Side-chain replacements in a minibinder against a GNAT family N-acetyltransferase

The target was a GNAT family N-acetyltransferase from Actinomycetota.

Target sequence: MIVDRGRNVGVGSISFHGGPDERGMVEIGLGIAQTEQGQGFATEALSGMWDWAATQADVKLLRYTVSPENLPSIAIIKKFGFPLVGEQIDEEDGLELIYEISVEDYLTSAVE

Starting binder sequence: SLSFEDFENLSEKEIEELIEEFREKIEEIEKERPERRKLVSGMAFIYKGLRDALEEGKSKRLIASFAYILYTALSRFFN

Here is the predicted structure of the unmutated complex.
């Protein structure tokens, strides 16, 4: 399974793996370009997108998934304070780490 | 193909025109590829984010972020 780093030369890729599921969980996958510009874009985009997602009535849980080899993306995830809760095997991307936080906790930590 | 900076430079009218194209493409996938329901659900979620950001007068950078992510997802699917 191959992460498409080369096809997102500018800022990298951010994708939603579906809208809120029956638990109200929204999952985003990260493939951040290793340039400084890609990291800046990702931080701003994710901050605004999660703030927006946290206002949606159907959303209760925010989940990042990321390849363990993508250290820039992991650094960004840790900045938002999401705890590591597990791993999964993705058919296309292989091993992915799962970081997840409730919307309630997200809103509390964003205030800090 | 369009870059993130191209989206930042679009006028509000140009973004609204793109929004109609995005909606049409998402509906096409939903109709023609029912097995891709999860992908469509994610695209629809981002589409709602783009609409909300535009309607609420959020920054051009946030609006461009939603639009760029949706654009790249659609481009990858159709190309």
């Amino acid at each position: 399974m191959i992460v498409d780093r080369g096809r997102n030369v500018g800022v990298g890729s951010i994708s939603f793996h579906g809208g809120p599921d029956e638990r109200g969980m929204v999952e985003i996958g990260l493939g951040i370009a290793q340039t400084e510009q890609g990291q800046g874009f990702a931080t701003e985009a994710l901050s605004g997108m999660w703030d927006w997602a946290a206002t949606q009535a159907d959303v209760k849980l925010l989940r990042y998934t990321v390849s363990p080899e993508n250290l820039p993306s992991i650094a960004i995830i840790k900045k938002f304070g999401f705890p590591l809760v597990g791993e999964q095997i993705d058919e296309e991307d292989g091993l992915e780490l799962i970081y997840e936080i409730s919307v309630e906790d997200y809103l509390t930590s964003a205030v800090e | 193909s369009l870059s993130f900076e191209d989206f930042e430079n679009l006028s509000e009218k140009e973004i609204e025109e793109l929004i109609e194209e995005f909606r049409e493409k998402i509906e096409e996938i939903e109709k023609e590829r029912p097995e891709r329901r999860k992908l469509v659900s994610g695209m629809a979620f981002i589409y709602k984010g783009l609409r909300d950001a535009l309607e609420e007068g959020k920054s051009k950078r946030l609006i461009a972020s939603f639009a760029y992510i949706l654009y790249t997802a659609l481009s990858r699917f159709f190309n």

All structures were modeled, and all binding outcomes were predicted from those models rather than measured.

1. The first design introduced F45Y into the starting binder, the initial reference. Binder F45, in helix 3, lay against target F16, G19, P20, V26, W52, A53 and V59. Predicted target engagement fell sharply. The tyrosine kept part of this site but lost F16, A53 and V59, suggesting that the largely nonpolar pocket had little room for a hydroxyl.

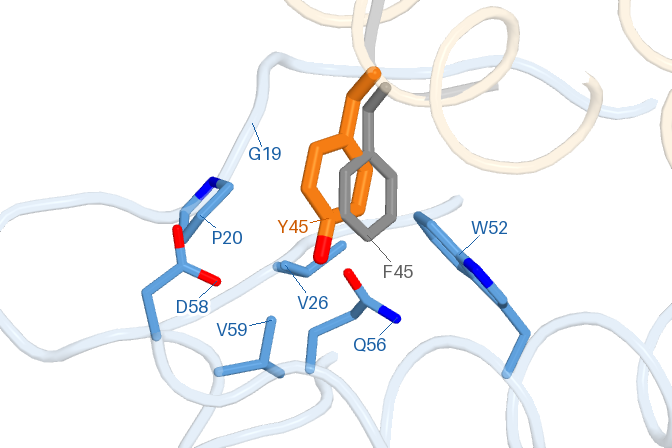
F45Y with target G19, P20, V26, W52 and V59, showing the old side chain in gray, the new one in orange and target residues in blue. In every panel, a dashed line is a polar contact in that particular model; the text follows the consensus of the predictions, so the two can differ.

2. K38L and G42F were combined in helix 3, where K38 rested on target H17 and G42 grazed target G18 and G19. This sequence was predicted to bind far more loosely than the reference. No reliable binding arrangement emerged. A phenyl ring in place of glycine may have crowded the target loop, although the replacements were not separated.

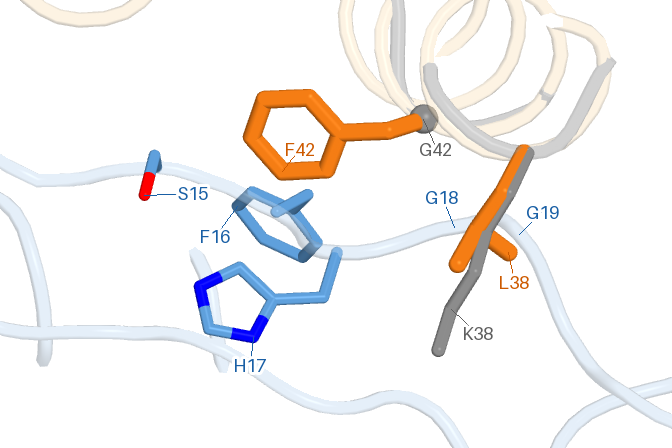
K38L and G42F, overlaid on the reference pose, with target H17, G18 and G19.

3. E5S changed a helix 1 residue with no persistent target contact, and L62Q a helix 4 leucine lying against target G48. The models indicated that this variant may well bind much less tightly. Neither new residue engaged the target, the binder shifted, and its F45 lost target F16 while its I46 gained target M49. Losing a nonpolar contact at position 62 was a plausible but unisolated cause.

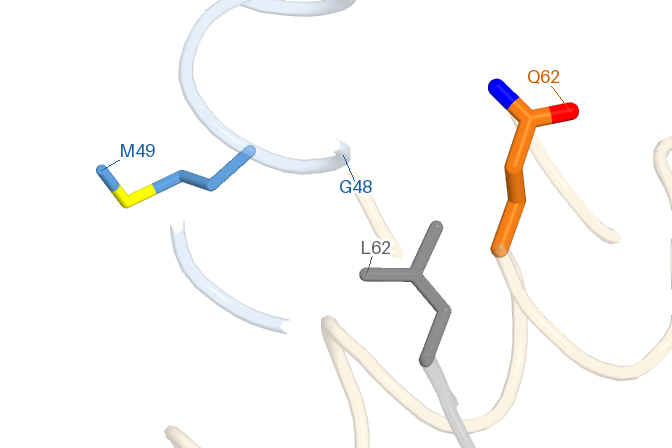
L62Q with target G48 and M49.

4. F45V shortened the binder side chain that filled the pocket between target F16, P20 and W52. The predicted verdict was a severely impaired binder. The complex could not be modeled with confidence. Valine was probably too small to span the pocket, and its branching near the backbone also suits a helix poorly.

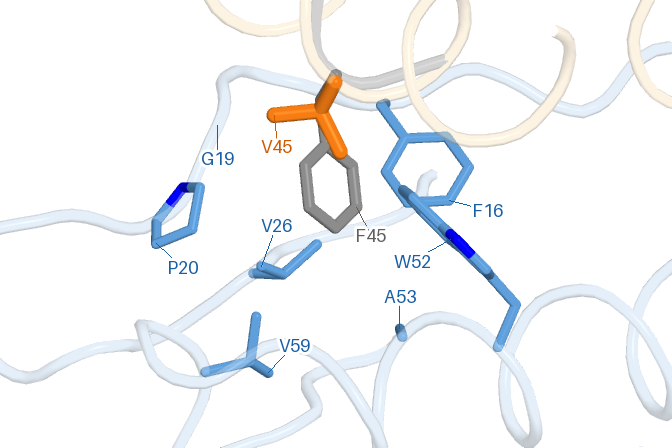
F45V, overlaid on the reference pose, with target F16, P20, V26 and W52.

5. K38N replaced the lysine resting on target H17. With it, the binder was predicted to become neither tighter nor weaker, and the reference was retained. The asparagine only brushed target G18. In a shifted pose, binder F45 and I46 lost target F16, while binder F45, L62 and A73 gained target Q56, M49 and F16, respectively. These changes may have offset one another.

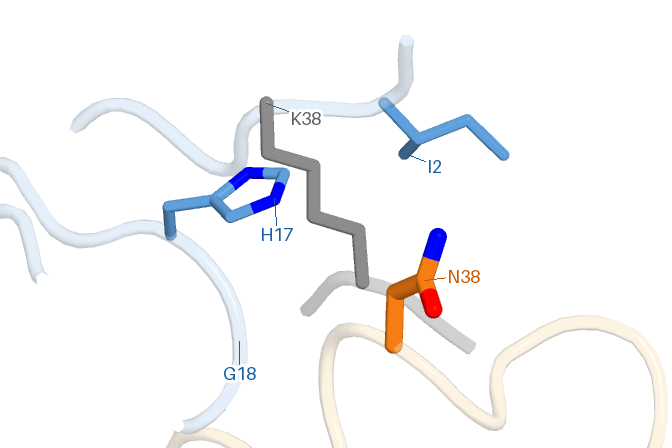
K38N with target H17 and G18.

6. S41N and R61K were paired. Binder S41 hydrogen-bonded to the backbone of target G19, and binder R61, in helix 4, formed a salt bridge with target E44. In silico, the pair looked like a downgrade. The binder moved, N41 made no lasting contact, and K61 still touched E44 but without the salt bridge. Lysine may have been less able than arginine to reach the carboxylate, though either replacement could have been responsible.

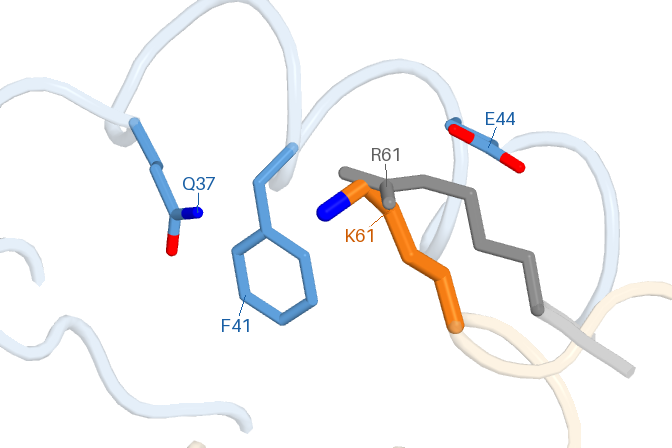
R61K with target Q37, F41 and E44.

7. A53R in helix 3 and A73N in helix 4 replaced alanines that had no steady contact with the target. Predicted engagement improved, and this design became the reference. R53 lay against target W52, while N73 hydrogen-bonded to the backbone of target I14 and touched S15. Binder F66 also reached target G48 as the pose adjusted. Arginine suits an aromatic face and asparagine an exposed strand edge, so both may have contributed.

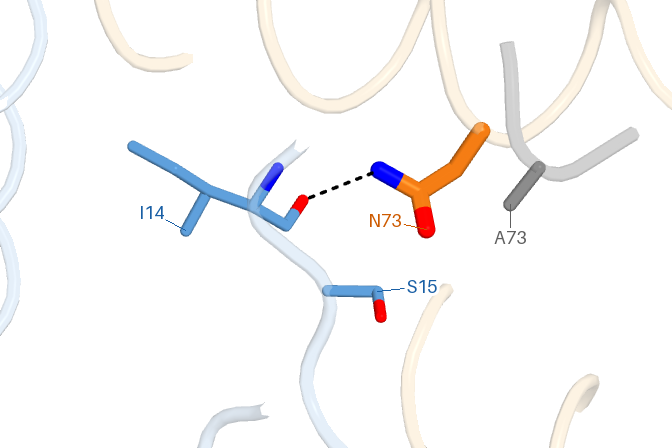
A73N with target I14 and S15.

8. G49M altered a helix 3 glycine that grazed target W52, and F77L a helix 4 residue without sustained target contact. The resulting sequence was predicted to bind much more loosely. No dependable complex was obtained. Methionine may have obstructed the close approach to W52, but an effect of F77L on the binder's fold could not be excluded.

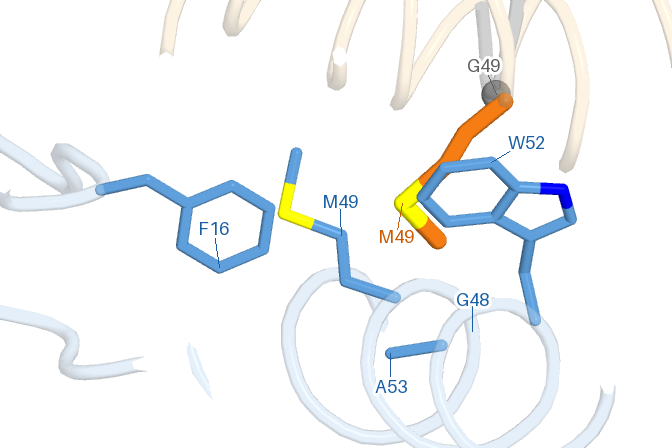
G49M, overlaid on the reference pose, with target F16, M49 and W52.

9. S41E replaced the binder serine that hydrogen-bonded to the backbone of target G19. Taken alone, it was predicted to give tighter binding than the reference, and it was carried forward. E41 lay against target G18, and binder K38 gained a backbone-to-backbone hydrogen bond with that glycine. The serine's bond was thus dispensable. Glutamate, longer and more helix-favoring than serine or asparagine, may have seated helix 3 better against the loop.

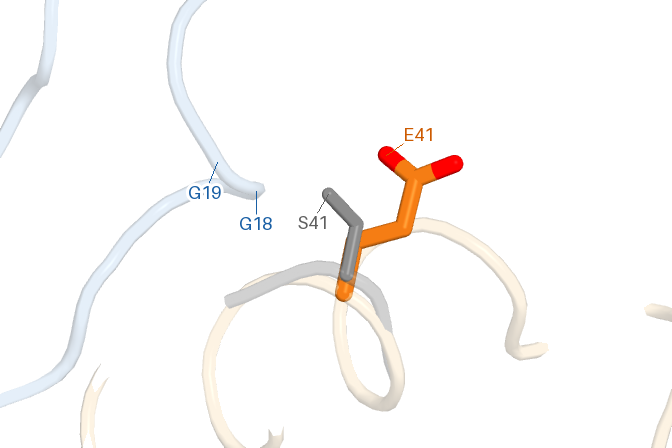
S41E with target G18 and G19.

10. Y47L changed a helix 3 residue with no regular target contact. The computed verdict was an equivalent binder, and the replacement was not kept. Leucine likewise stayed clear of the target. Binder F45 lost target V59 and binder D52 no longer packed against target W52, apparently at little cost.

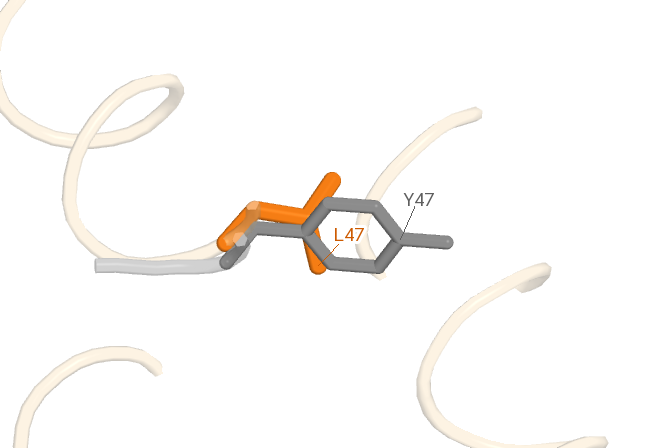
Y47L, with no target residue near enough to be drawn.

11. S1A at the binder's N-terminus was combined with S75G in helix 4; neither serine held a steady target contact. Once both were introduced, the binder was predicted to become weaker. A1 brushed target D4, G75 remained out of contact, and binder Y71 gained target I2. The contacts did not explain the decline, although glycine may have destabilized the helix.

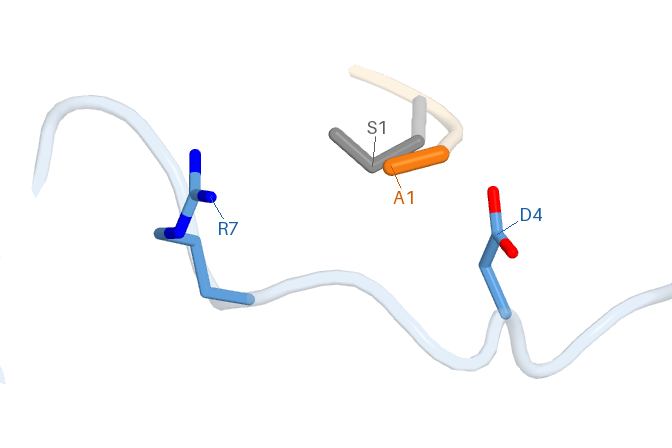
S1A with target D4 and R7.

12. K38H and F45I were tested together. Binder K38 touched target H17 and bonded to the G18 backbone, while F45 occupied the pocket beside target F16 and W52. Computationally, this looked like a major downgrade. The models gave no trustworthy pose. Given the earlier results for K38N and F45V, loss of the aromatic ring was the likelier cause, though it was not isolated here.

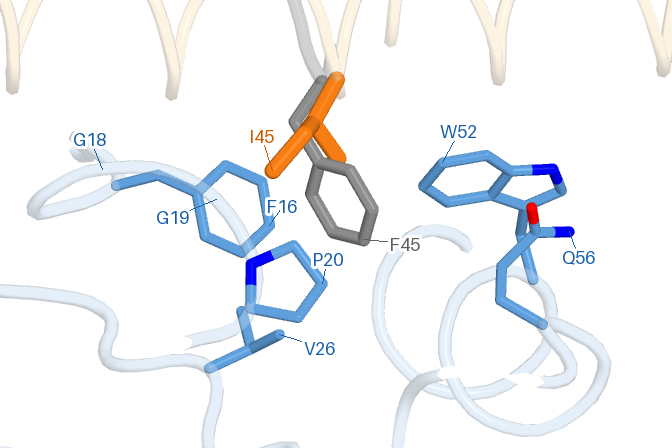
F45I, overlaid on the reference pose, with target F16, P20, V26 and W52.

13. I46L and I69V changed two nonpolar binder residues: I46 contacted target F16, and I69, in helix 4, contacted target I14, F41 and M49. Predicted engagement increased, making this design the reference. L46 kept F16 and added M49, while V69 retained the isoleucine's partners. Binder K38 now also packed against target G18, and F45 lost target V59. The reshaped pair may have fitted better around M49, but neither could be credited alone.

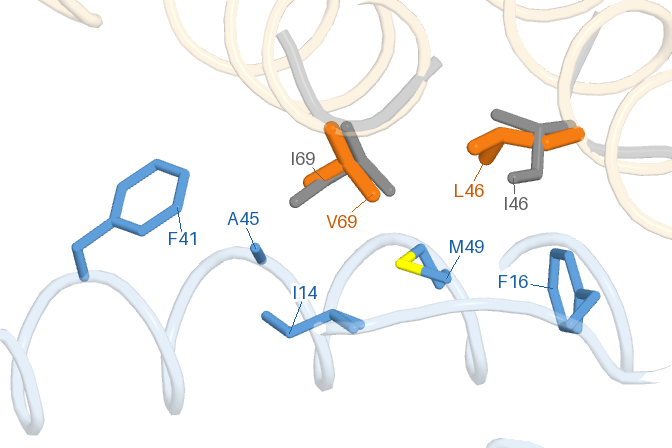
I46L and I69V with target I14, F16, F41 and M49.

14. F78Y and N79Q altered the binder's C-terminus, where F78 had no stable target contact and N79 grazed target V3 and R7. This sequence was predicted to bind about as tightly as the reference and was not adopted. The pose shifted, Y78 remained unengaged and Q79 only brushed target M1, suggesting that these positions contributed little.

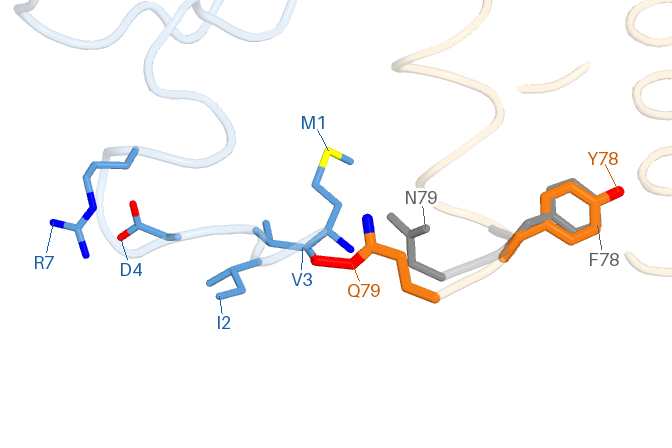
F78Y and N79Q with target M1, V3 and R7.

15. D52T was paired with F78Y. Binder D52, in helix 3, hydrogen-bonded to target W52, whereas F78 lay outside the interface. By prediction, this variant may well bind less tightly than the reference. In a shifted pose, T52 touched the tryptophan without the hydrogen bond, and Y78 made no steady contact. Because F78Y had been tolerated alongside N79Q, loss of the aspartate as an acceptor for the indole NH was the more probable explanation.

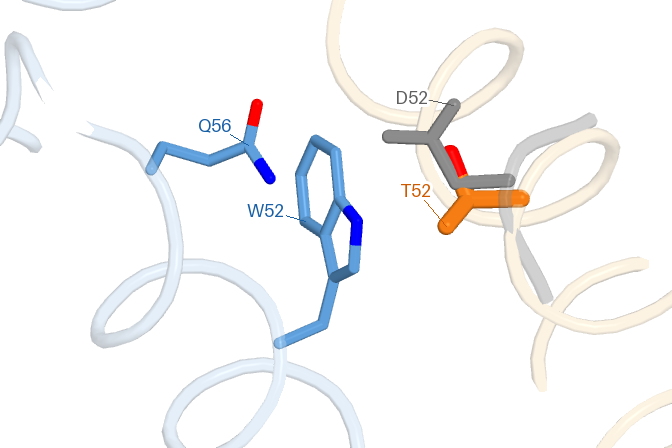
D52T with target W52 and Q56.

16. R76K replaced a helix 4 arginine that lightly touched target G12 and S13. The models indicated an equivalent binder, so the reference stood. The pose moved, and lysine brushed only S13. Exchanging one positive side chain for another apparently mattered little at this peripheral site.

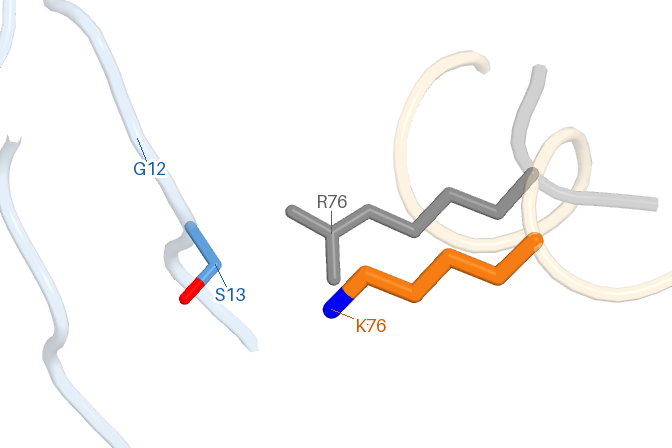
R76K with target G12 and S13.

17. L46P replaced the helix 3 leucine lying against target F16 and M49. With it, the binder was predicted to become far weaker. No credible binding mode was found. Proline lacks a backbone NH and probably distorted the helix next to F45, besides removing the leucine's nonpolar surface.

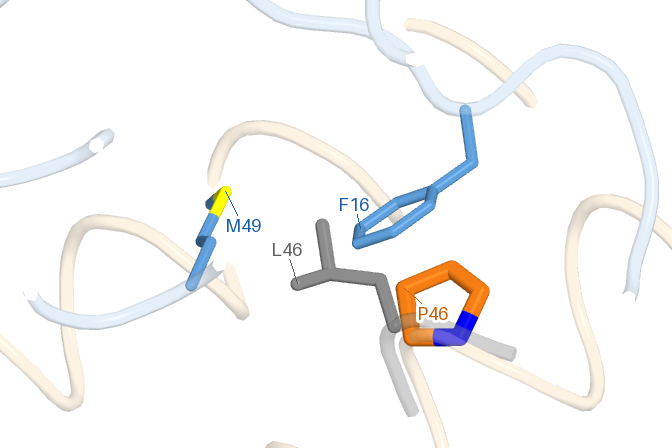
L46P, overlaid on the reference pose, with target F16 and M49.

Design 13 was the best overall, carrying S41E, I46L, A53R, I69V and A73N. It was predicted to bind far better than the starting design, with a confidently modeled interface.

Final binder sequence: SLSFEDFENLSEKEIEELIEEFREKIEEIEKERPERRKLVEGMAFLYKGLRDRLEEGKSKRLIASFAYVLYTNLSRFFN

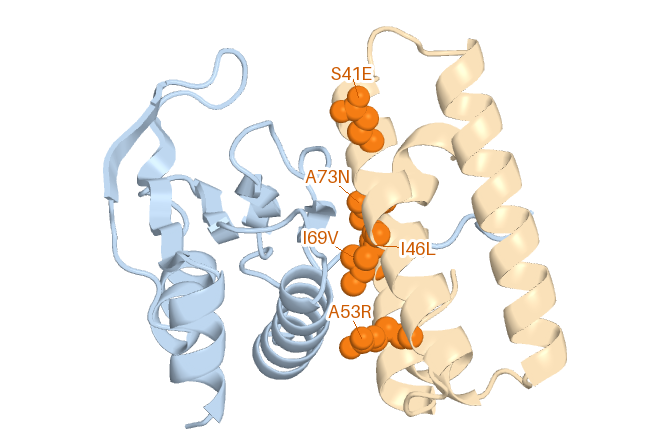
The final complex, with the target in pale blue, the binder in pale orange and side chains that differ from the start as orange spheres.

The predictions favored a nonpolar center on binder helices 3 and 4. Phenylalanine was preferred at position 45, in the pocket formed by target F16, G19, P20, V26 and W52. Leucine at 46 and valine at 69 were favored as a pair around target M49. Binder F66 against target M49 and W52, and binder F4 and Y68 against target F41, extended this surface but were never varied.

Around that center, the models favored polar side chains: binder E41 beside target G18, D52 and R53 at target W52, N73 at the backbone of target I14, and R61 opposite target E44. Of these, only E41 was tested alone. Binder positions 47, 76, 78 and 79 tolerated the replacements tried, as did 38 with asparagine. The predictions argued against tyrosine or smaller branched residues at 45 and proline at 46. With less certainty, since these came in pairs, they also disfavored bulky residues in place of binder G42 or G49, glutamine at 62 and glycine at 75.